# Binding the strand edge and helical face of a Txe/YoeB toxin

The site on this Txe/YoeB family addiction module toxin from the Burkholderia cepacia complex poses a mixed chemical problem. An exposed strand edge offers backbone hydrogen bonds, while the helices beside it present aromatic and aliphatic side chains bordered by both acids and bases. A binder has to cover the greasy surface without stranding the polar groups around it.

Target sequence: MARGVLFSPIAWDEYLEWVGDTAAFEKINRMLSECRRDPMKGTGSPEILRHMKPYMSRRITQKHRIVYGATAENILVVRCKDHYGDK

Starting binder, an 85-residue minibinder: MSEASKILEEKLIELLRRMEKAQKAHGKGDFVRFPDEEHMEIVLQFAELFKYIEKKEKSGEPIDEKEVEEIAEKVEKKLEELYKQ

This is the structural model for those sequences.
């Protein structure tokens, strides 16, 4: 059973900013669809954020990533424009 | 940007604004959720179609306006079903 998708207020505002960037917006929505089935499998090079366990990230562009968590029922998107430079 | 792309963008923005308004009106704070899988699929279909249109514009091929209109109609119908209360 696929999870729902829930956006924090910050993530929602960031998500809306992508609507005019067709390639990025398509990638974001494809990644969210993939996350609903398996949070760690799919495009964008999924990785676990060690300082924010159990949150994960996937790459939108060179500069930006989505940051999200997973429960049994939902994917919680906490950032949708975060340039996370771990390592 | 083509007229078809502008119409689609307007319909997508309308869907997203209605989702936000409905969630806030139900006192669930400022979080926004896709109400069900169908909403997610419609938004993904819009996103894929935007990319398709951009590809066609770059190649100079004509855009299939019936496909664009069908997706826009699905969004309108879904909005009516979910928010007519």
């Amino acid at each position: 059973m696929a999870r729902g998708v829930l956006f924090s207020p910050i993530a929602w505002d960031e998500y809306l900013e992508w609507v005019g960037d067709t390639a990025a917006f398509e990638k974001i929505n494809r990644m969210l669809s993939e996350c609903r089935r398996d949070p760690m499998k799919g495009t964008g090079s999924p990785e676990i954020l060690r300082h924010m366990k159990p949150y994960m990230s996937r790459r939108i562009t060179q500069k930006h990533r989505i940051v999200y968590g997973a429960t049994a029922e939902n994917i919680l998107v906490v950032r949708c424009k975060d340039h996370y430079g771990d390592k | 940007m083509s007229e078809a792309s502008k119409i689609l963008e307007e319909k997508l923005i309308e869907l997203l604004r209605r989702m936000e308004k409905a969630q806030k009106a139900h006192g669930k704070g400022d979080f926004v959720r896709f109400p069900d899988e169908e909403h997610m699929e419609i938004v993904l279909q819009f996103a894929e179609l935007f990319k398709y249109i951009e590809k066609k514009e770059k190649s100079g091929e004509p855009i299939d306006e019936k496909e664009v209109e069908e997706i826009a109609e699905k969004v309108e119908k879904k909005l009516e079903e979910l928010y007519k209360q």

Every structure and binding outcome here comes from computed models of the complex, and none is measured.

At the start, the binder's first helix lies against target W12, Y15, L16 and F25. Its short strand pairs with the target's through V5 and F7, and its second helix crosses the target from T22 to R36. Each design carries one or more edits to the binder and is compared with the parent, the best design up to that point.

## The binder's helices at target W12 and R36

E20Y, in the binder's first helix, is predicted to destabilize the complex severely. The parent's glutamate rests against target W12 and hydrogen-bonds to it, a natural pairing of a carboxylate with an indole NH. With tyrosine, the model finds no reliable placement for the binder. A bulky ring is probably a poor substitute for that acceptor.

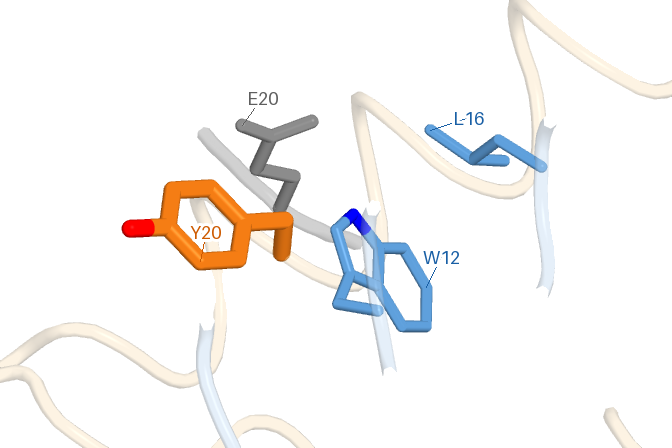
Binder edit E20Y beside target W12 and L16, with the old side chain in gray, the new one in orange and the target's residues in blue. Here and below, any dashes link polar atoms that lie close in one sampled model; the text goes by what most predictions agree on, which may be fewer bonds.

Given E20A, E37K, E48F and E54Y together, predicted binding drops steeply. In the parent, binder E20 and E54 hydrogen-bond to target W12 and T22, binder E37 forms a salt bridge with target R36, and binder E48 sits near the like charge of target E26. All these carboxylates go at once, and the binding mode becomes uncertain. The loss cannot be assigned to any one edit.

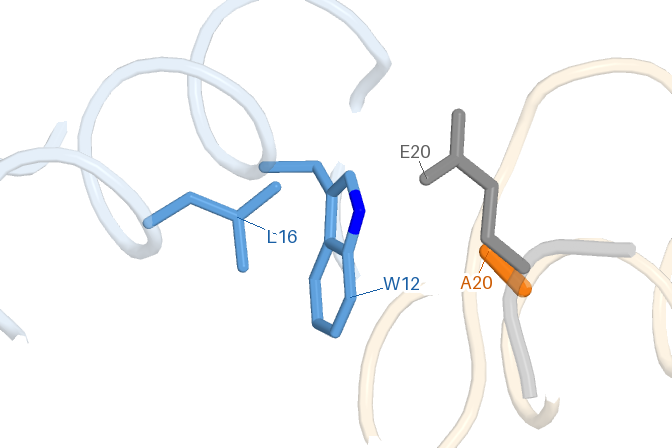
Binder edit E20A with target W12 and L16.

## The strand and the hydrophobic face

The binder with F31L, F34W, V43I and L44F should bind less avidly than the parent. On the binder's strand, W34 keeps the backbone bond to target V5, reaches target L32, S33 and R36, and hydrogen-bonds to target Y15 and N29. The other edited positions give up ground. In the loop, L31 loses target F7, S8 and P9. In the second helix, I43 only grazes target F25, and F44 lets go of target N29 and R30. One well-connected side chain apparently cannot offset these losses, though none of the edits is isolated.

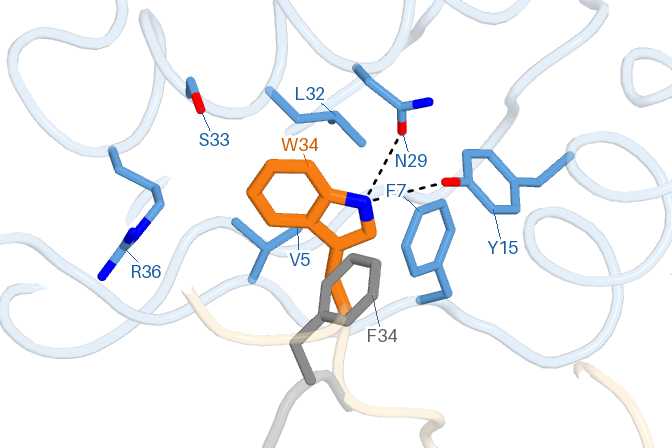
Binder edit F34W with target V5, F7, Y15, N29, L32, S33 and R36.

With L16F and F50W, the modelled association seems to deteriorate sharply. The parent's L16 nestles among target W12, Y15 and L16, and its F50 lies against target T22. Both edits enlarge a side chain already in contact, and no dependable complex emerges. Crowding is plausible, but it could arise at either position.

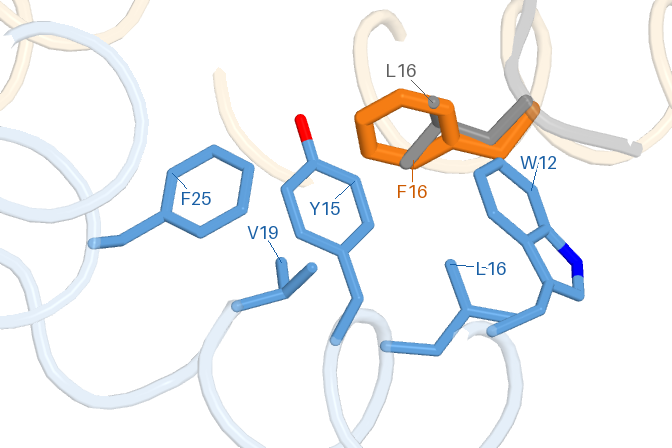
Binder edit L16F with target W12, Y15, L16, V19 and F25.

## The polar rim and the loop

E48D with K51R is worth a look because the pair greatly impairs predicted binding. Both edits conserve charge in the binder's second helix. D48 remains near target E26, and R51 keeps the salt bridge to that residue but now leans on target T22 and A23. Elsewhere, binder M19, E37 and M40 lose their packing against target W12, R36 and V5, respectively, while other contacts form. The interface seems to shift, though this does not fully explain so large a loss.

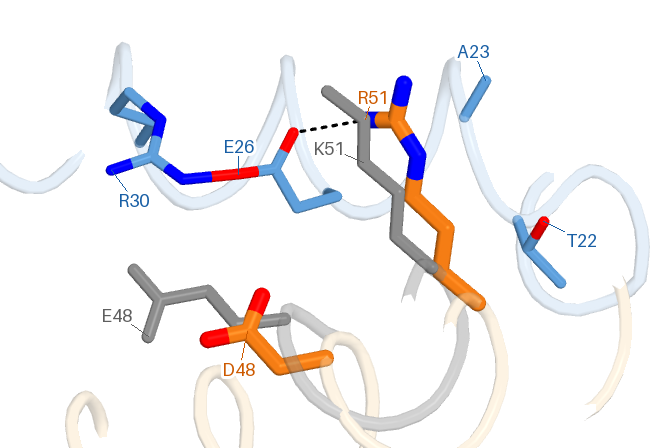
Binder edits K51R and E48D with target T22, A23, E26 and R30.

The takeaway for D30I with E37Y is that computed binding deteriorates badly. The parent's loop residue D30 touches target P9, and its E37 pairs with target R36. Isoleucine might seem a good neighbor for proline, but the model cannot settle on a complex. Losing the salt bridge or disturbing the loop could each be responsible.

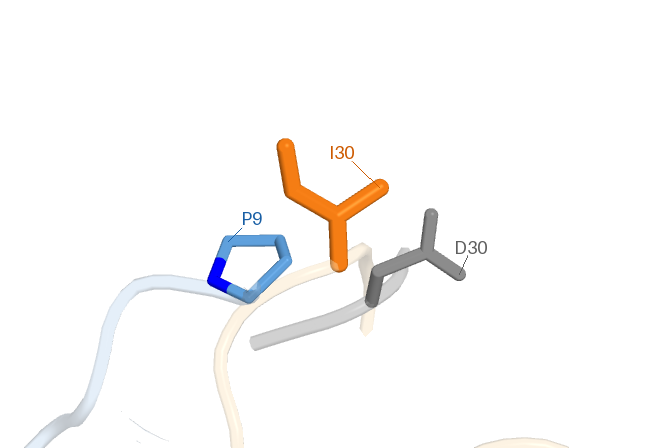
Binder edit D30I with target P9.

## The indole of target W12

E20L is predicted to destabilize the complex by a wide margin. Leucine is close to glutamate in size and could in principle cover target W12, but it cannot accept the hydrogen bond. The binder again has no trustworthy placement, which suggests that the problem at this position goes beyond bulk.

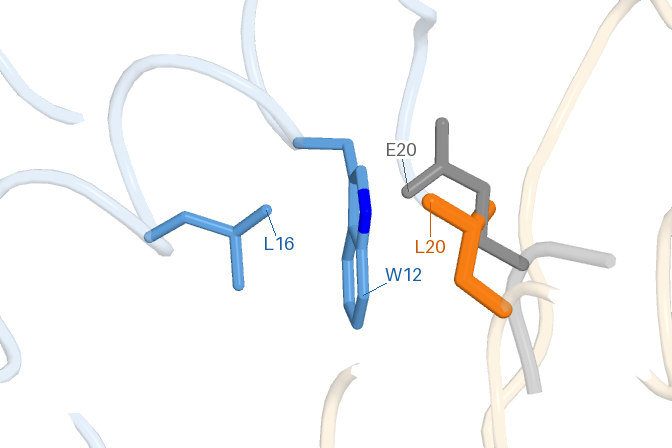
Binder edit E20L with target W12 and L16.

Given E20H and E37P, expected binding falls drastically. Histidine can form hydrogen bonds but has a different reach and geometry from the glutamate facing target W12. Proline removes the salt bridge to target R36 and may distort the binder's second helix. No credible binding mode remains, and the two effects cannot be separated.

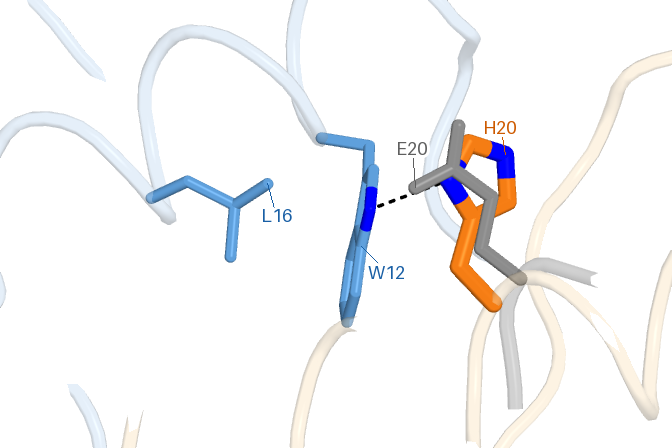
Binder edit E20H with target W12 and L16.

## Along the target's strand edge

The binder with R33L should bind more avidly than the parent. This strand position lies against target L6 before and after the edit. Nearby, binder F34 gains target W12, and binder M40 trades target V5 for N29. In the first helix, binder L12 gains target V19 while M19 loses target W12. The arginine has no salt bridge here, so shedding its charge beside a hydrophobic residue may help, although the contacts alone do not establish that. R33L is carried forward.

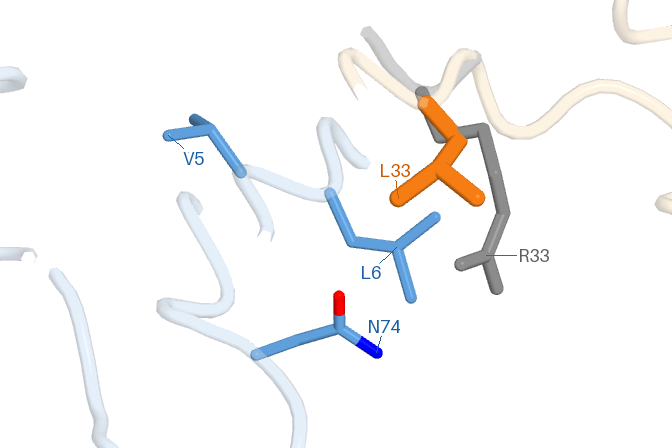
Binder edit R33L with target V5, L6 and N74.

With K6Q, E9K, F31R and K58A, the modelled association seems to improve. In the first helix, binder E9 only brushes target V19 and G20, whereas K9 lies along both and hydrogen-bonds to the G20 backbone and to target T22. Lysine suits such a spot, with a hydrocarbon stem for packing and a donor at its tip. Binder R31 retains target L6 and F7 but gives up S8, P9 and L76. Binder positions 6 and 58 make no lasting target contact in either form, and the unedited binder R17 gains a salt bridge to target D13. K9 is a plausible contributor, but the gain belongs to the set, and all four edits enter the parent.

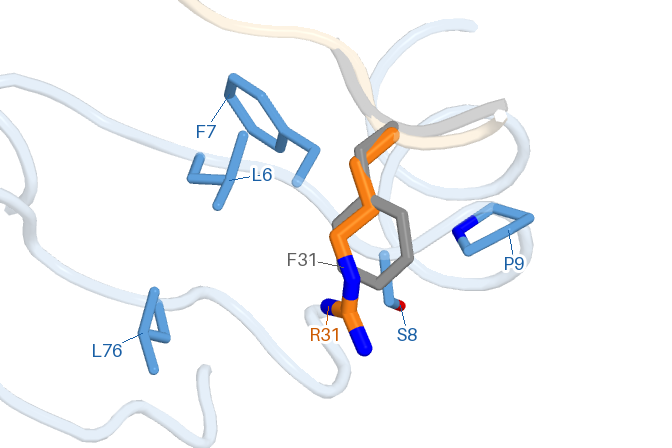
Binder edit F31R with target L6, F7, S8, P9 and L76.

## Packing between the helices

M40I with A47V merits attention because the pair improves predicted binding. In the binder's second helix, I40 keeps the methionine's contacts with target N29, L32 and S33 but no longer reaches R36. V47 meets target F25 and E26, as alanine does. Around them, binder E37 gains a hydrogen bond to target S33, V43 moves from target N29 to F25, and L44 gains target E26. Compact branched side chains may seat this helix more snugly. Both edits are kept.

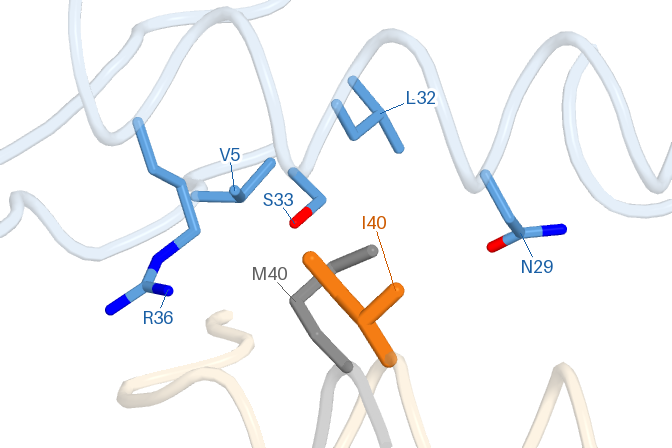
Binder edit M40I with target V5, N29, L32, S33 and R36.

For L16I with E37D, the upshot is that computed binding deteriorates greatly. Binder I16 still touches target W12 and L16. The shorter D37 forms salt bridges with target R36 and R37 but loses the hydrogen bond to S33. Binder M19 and F50 also come away from target W12 and V19. These changes look modest beside the outcome, and the added salt bridge evidently does not rescue the design.

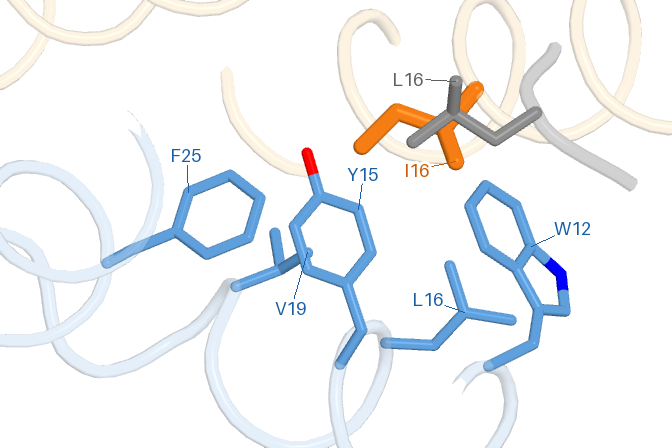
Binder edit L16I with target W12, Y15, L16, V19 and F25.

## The end of the strand and the patch at target D13

P35V is predicted to destabilize the complex. The parent's proline, just past the binder's strand, scarcely meets target G4. Valine makes a backbone hydrogen bond with target V5 and contacts V5, F7 and W12, but the strand pairing slips by one residue. Binder L33 takes over the backbone bond to target F7 from V32, and binder R31 loses target L6 and F7. Proline has no backbone NH to donate, so it may help fix the register despite having almost no contact of its own.

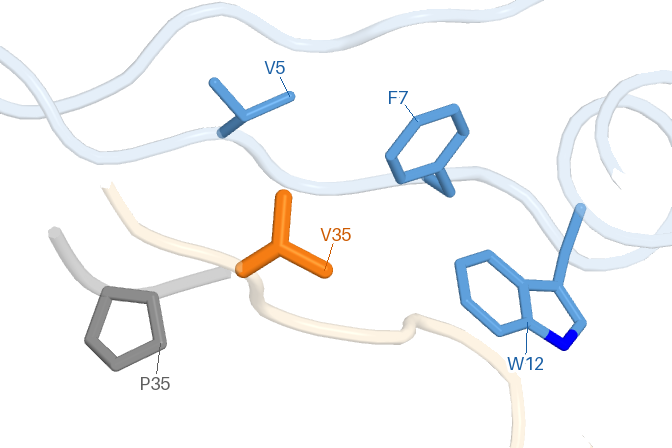
Binder edit P35V with target V5, F7 and W12, the old binder laid onto the new pose.

Given R17K and Y83A, predicted binding stays about level. In the first helix, K17 keeps the contact with target L16 but loses the arginine's salt bridge to target D13. Binder position 83, in the third helix, stays clear of the target either way. That salt bridge therefore appears dispensable, and the parent is retained.

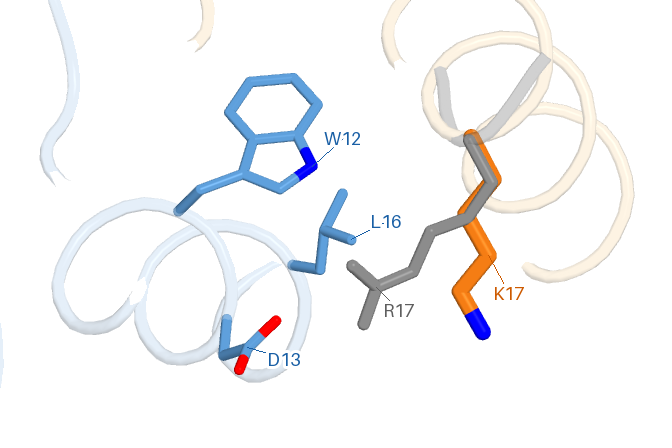
Binder edit R17K with target W12, D13 and L16.

## The second helix and the strand beside it

The binder with R31E, V32A, I40E and K51R should bind far less avidly than the parent. Binder E31 keeps only a faint contact with target L6, and A32 loses both the backbone bond to target F7 and the contact with W12. Binder E40 leaves target N29 and L32, bonding instead to the S33 backbone and R36, while binder E37 loses its bonds to those same residues. R51 preserves the salt bridge to target E26. Weaker strand pairing and a charge in place of hydrophobic packing are both likely costs.

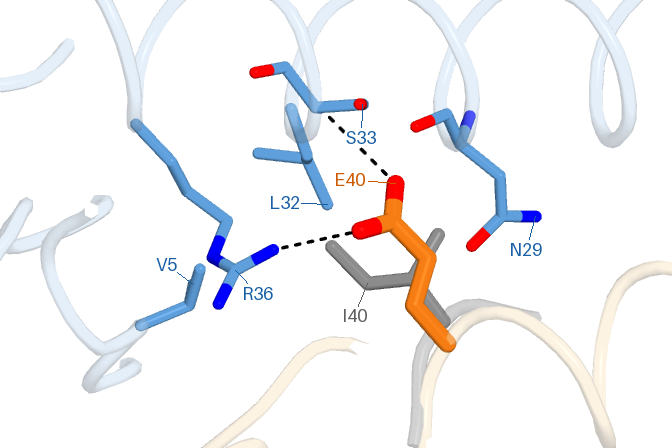
Binder edit I40E with target V5, N29, L32, S33 and R36.

With R17S and L44F, the modelled association seems to weaken. Binder S17 loses the salt bridge to target D13 and hardly reaches target L16. Binder F44 holds target N29 and R30 but loses E26, while binder I40 comes off target N29 and L32, and binder E48 loses a salt bridge to target R30. The ring may disturb the seating of the helix. Both designs containing L44F fare worse, though neither tests it alone.

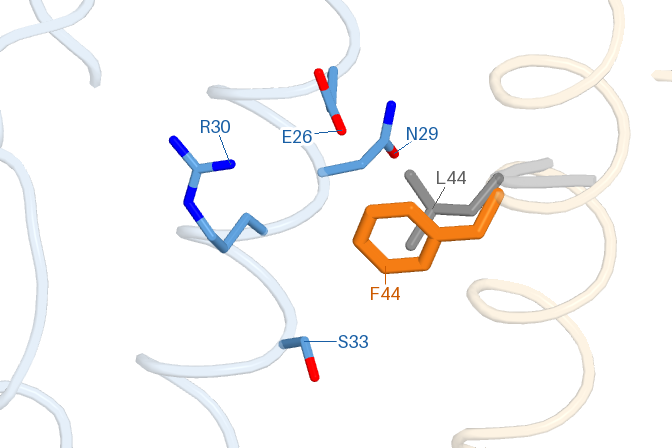
Binder edit L44F with target E26, N29, R30 and S33.

V43I is instructive because it hardly moves predicted binding. Valine and isoleucine both rest on target F25, and the other visible change is that binder F50 loses target V19. The position seems to have room for the extra carbon without profiting from it. The parent keeps its valine.

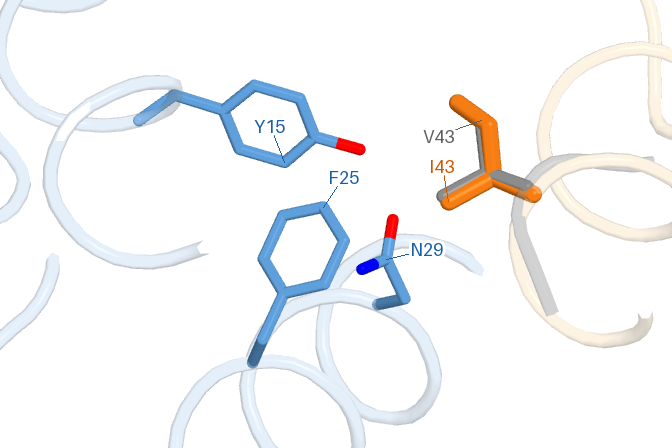
Binder edit V43I with target Y15, F25 and N29.

The takeaway for L16F, L33Y, E37A and F50V is that computed binding declines. Binder F16 adds target Y15 to its contacts with W12 and L16, and Y33 spreads from target L6 onto G4 and V5. However, A37 forfeits the hydrogen bond to target S33 and the salt bridge to R36, and V50 trades target V19 for T22. The lost polar bonds may outweigh the wider aromatic coverage, but the edits are not separated.

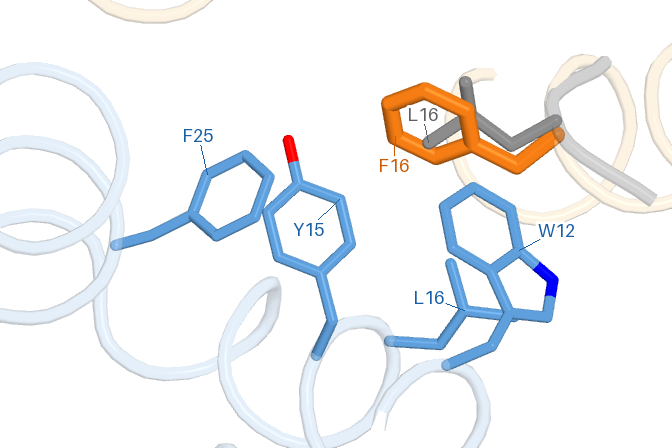
Binder edit L16F with target W12, Y15, L16 and F25.

L33Q is predicted to leave the complex about as stable as the parent's. Glutamine still lies against target L6 and adds a hydrogen bond to target N74. Since a neutral polar residue matches leucine here, the earlier gain may owe more to removing arginine than to adding hydrophobicity. The parent stays as it is.

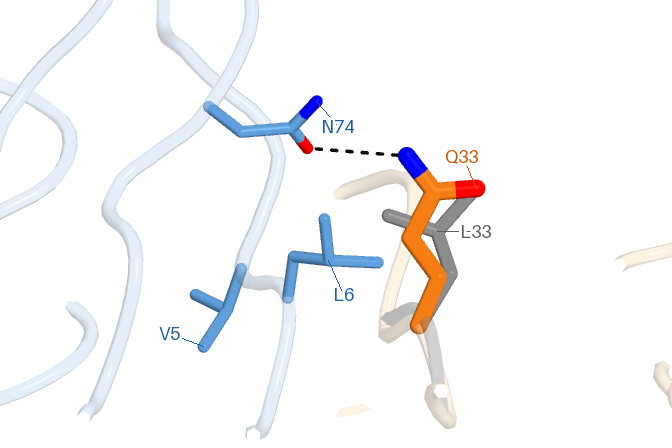
Binder edit L33Q with target V5, L6 and N74.

## The whole interface

The best design carries K6Q, E9K, F31R, R33L, M40I, A47V and K58A. It is predicted to bind far better than the starting binder, with a confidently modelled interface.

Final sequence: MSEASQILKEKLIELLRRMEKAQKAHGKGDRVLFPDEEHIEIVLQFVELFKYIEKKEASGEPIDEKEVEEIAEKVEKKLEELYKQ

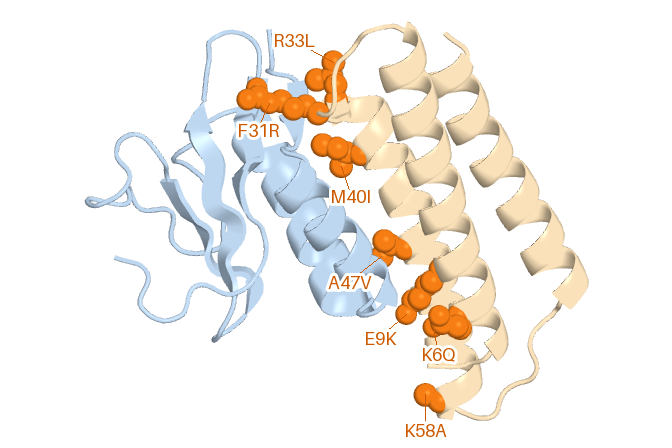
The final complex, with the target in pale blue, the binder in pale orange and the side chains that differ from the start as orange spheres.

The predictions favor a binder strand paired in its original register, with V32 and F34 bonded to the backbone of target F7 and V5, and with P35 just beyond. Binder position 33 does best with an uncharged side chain, leucine or glutamine, over target L6.

On the first helix, they favor glutamate at position 20 to accept a hydrogen bond from target W12. Every design that replaces it loses a reliable binding mode, including those with tyrosine or leucine as the sole edit. Leucine remains the best-supported choice at binder position 16. Lysine at 9, reaching target V19, G20 and T22, belongs to a favored set of edits, while the salt bridge from position 17 to target D13 looks optional.

On the second helix, they favor moderately sized aliphatic residues across target F25, N29 and L32, namely I40, valine or isoleucine at 43, L44 and V47. Polar residues flank them, with binder E37 at target S33 and R36 and binder K51 at target E26. Every design that alters E37 or K51 fares worse, although always alongside other edits.

The models argue against shifting the strand register and, less directly, against a charge at binder position 40 or larger rings at 16 and 44. On this target, extra contacts at one residue are a poor guide to predicted binding when the rest of the interface gives way.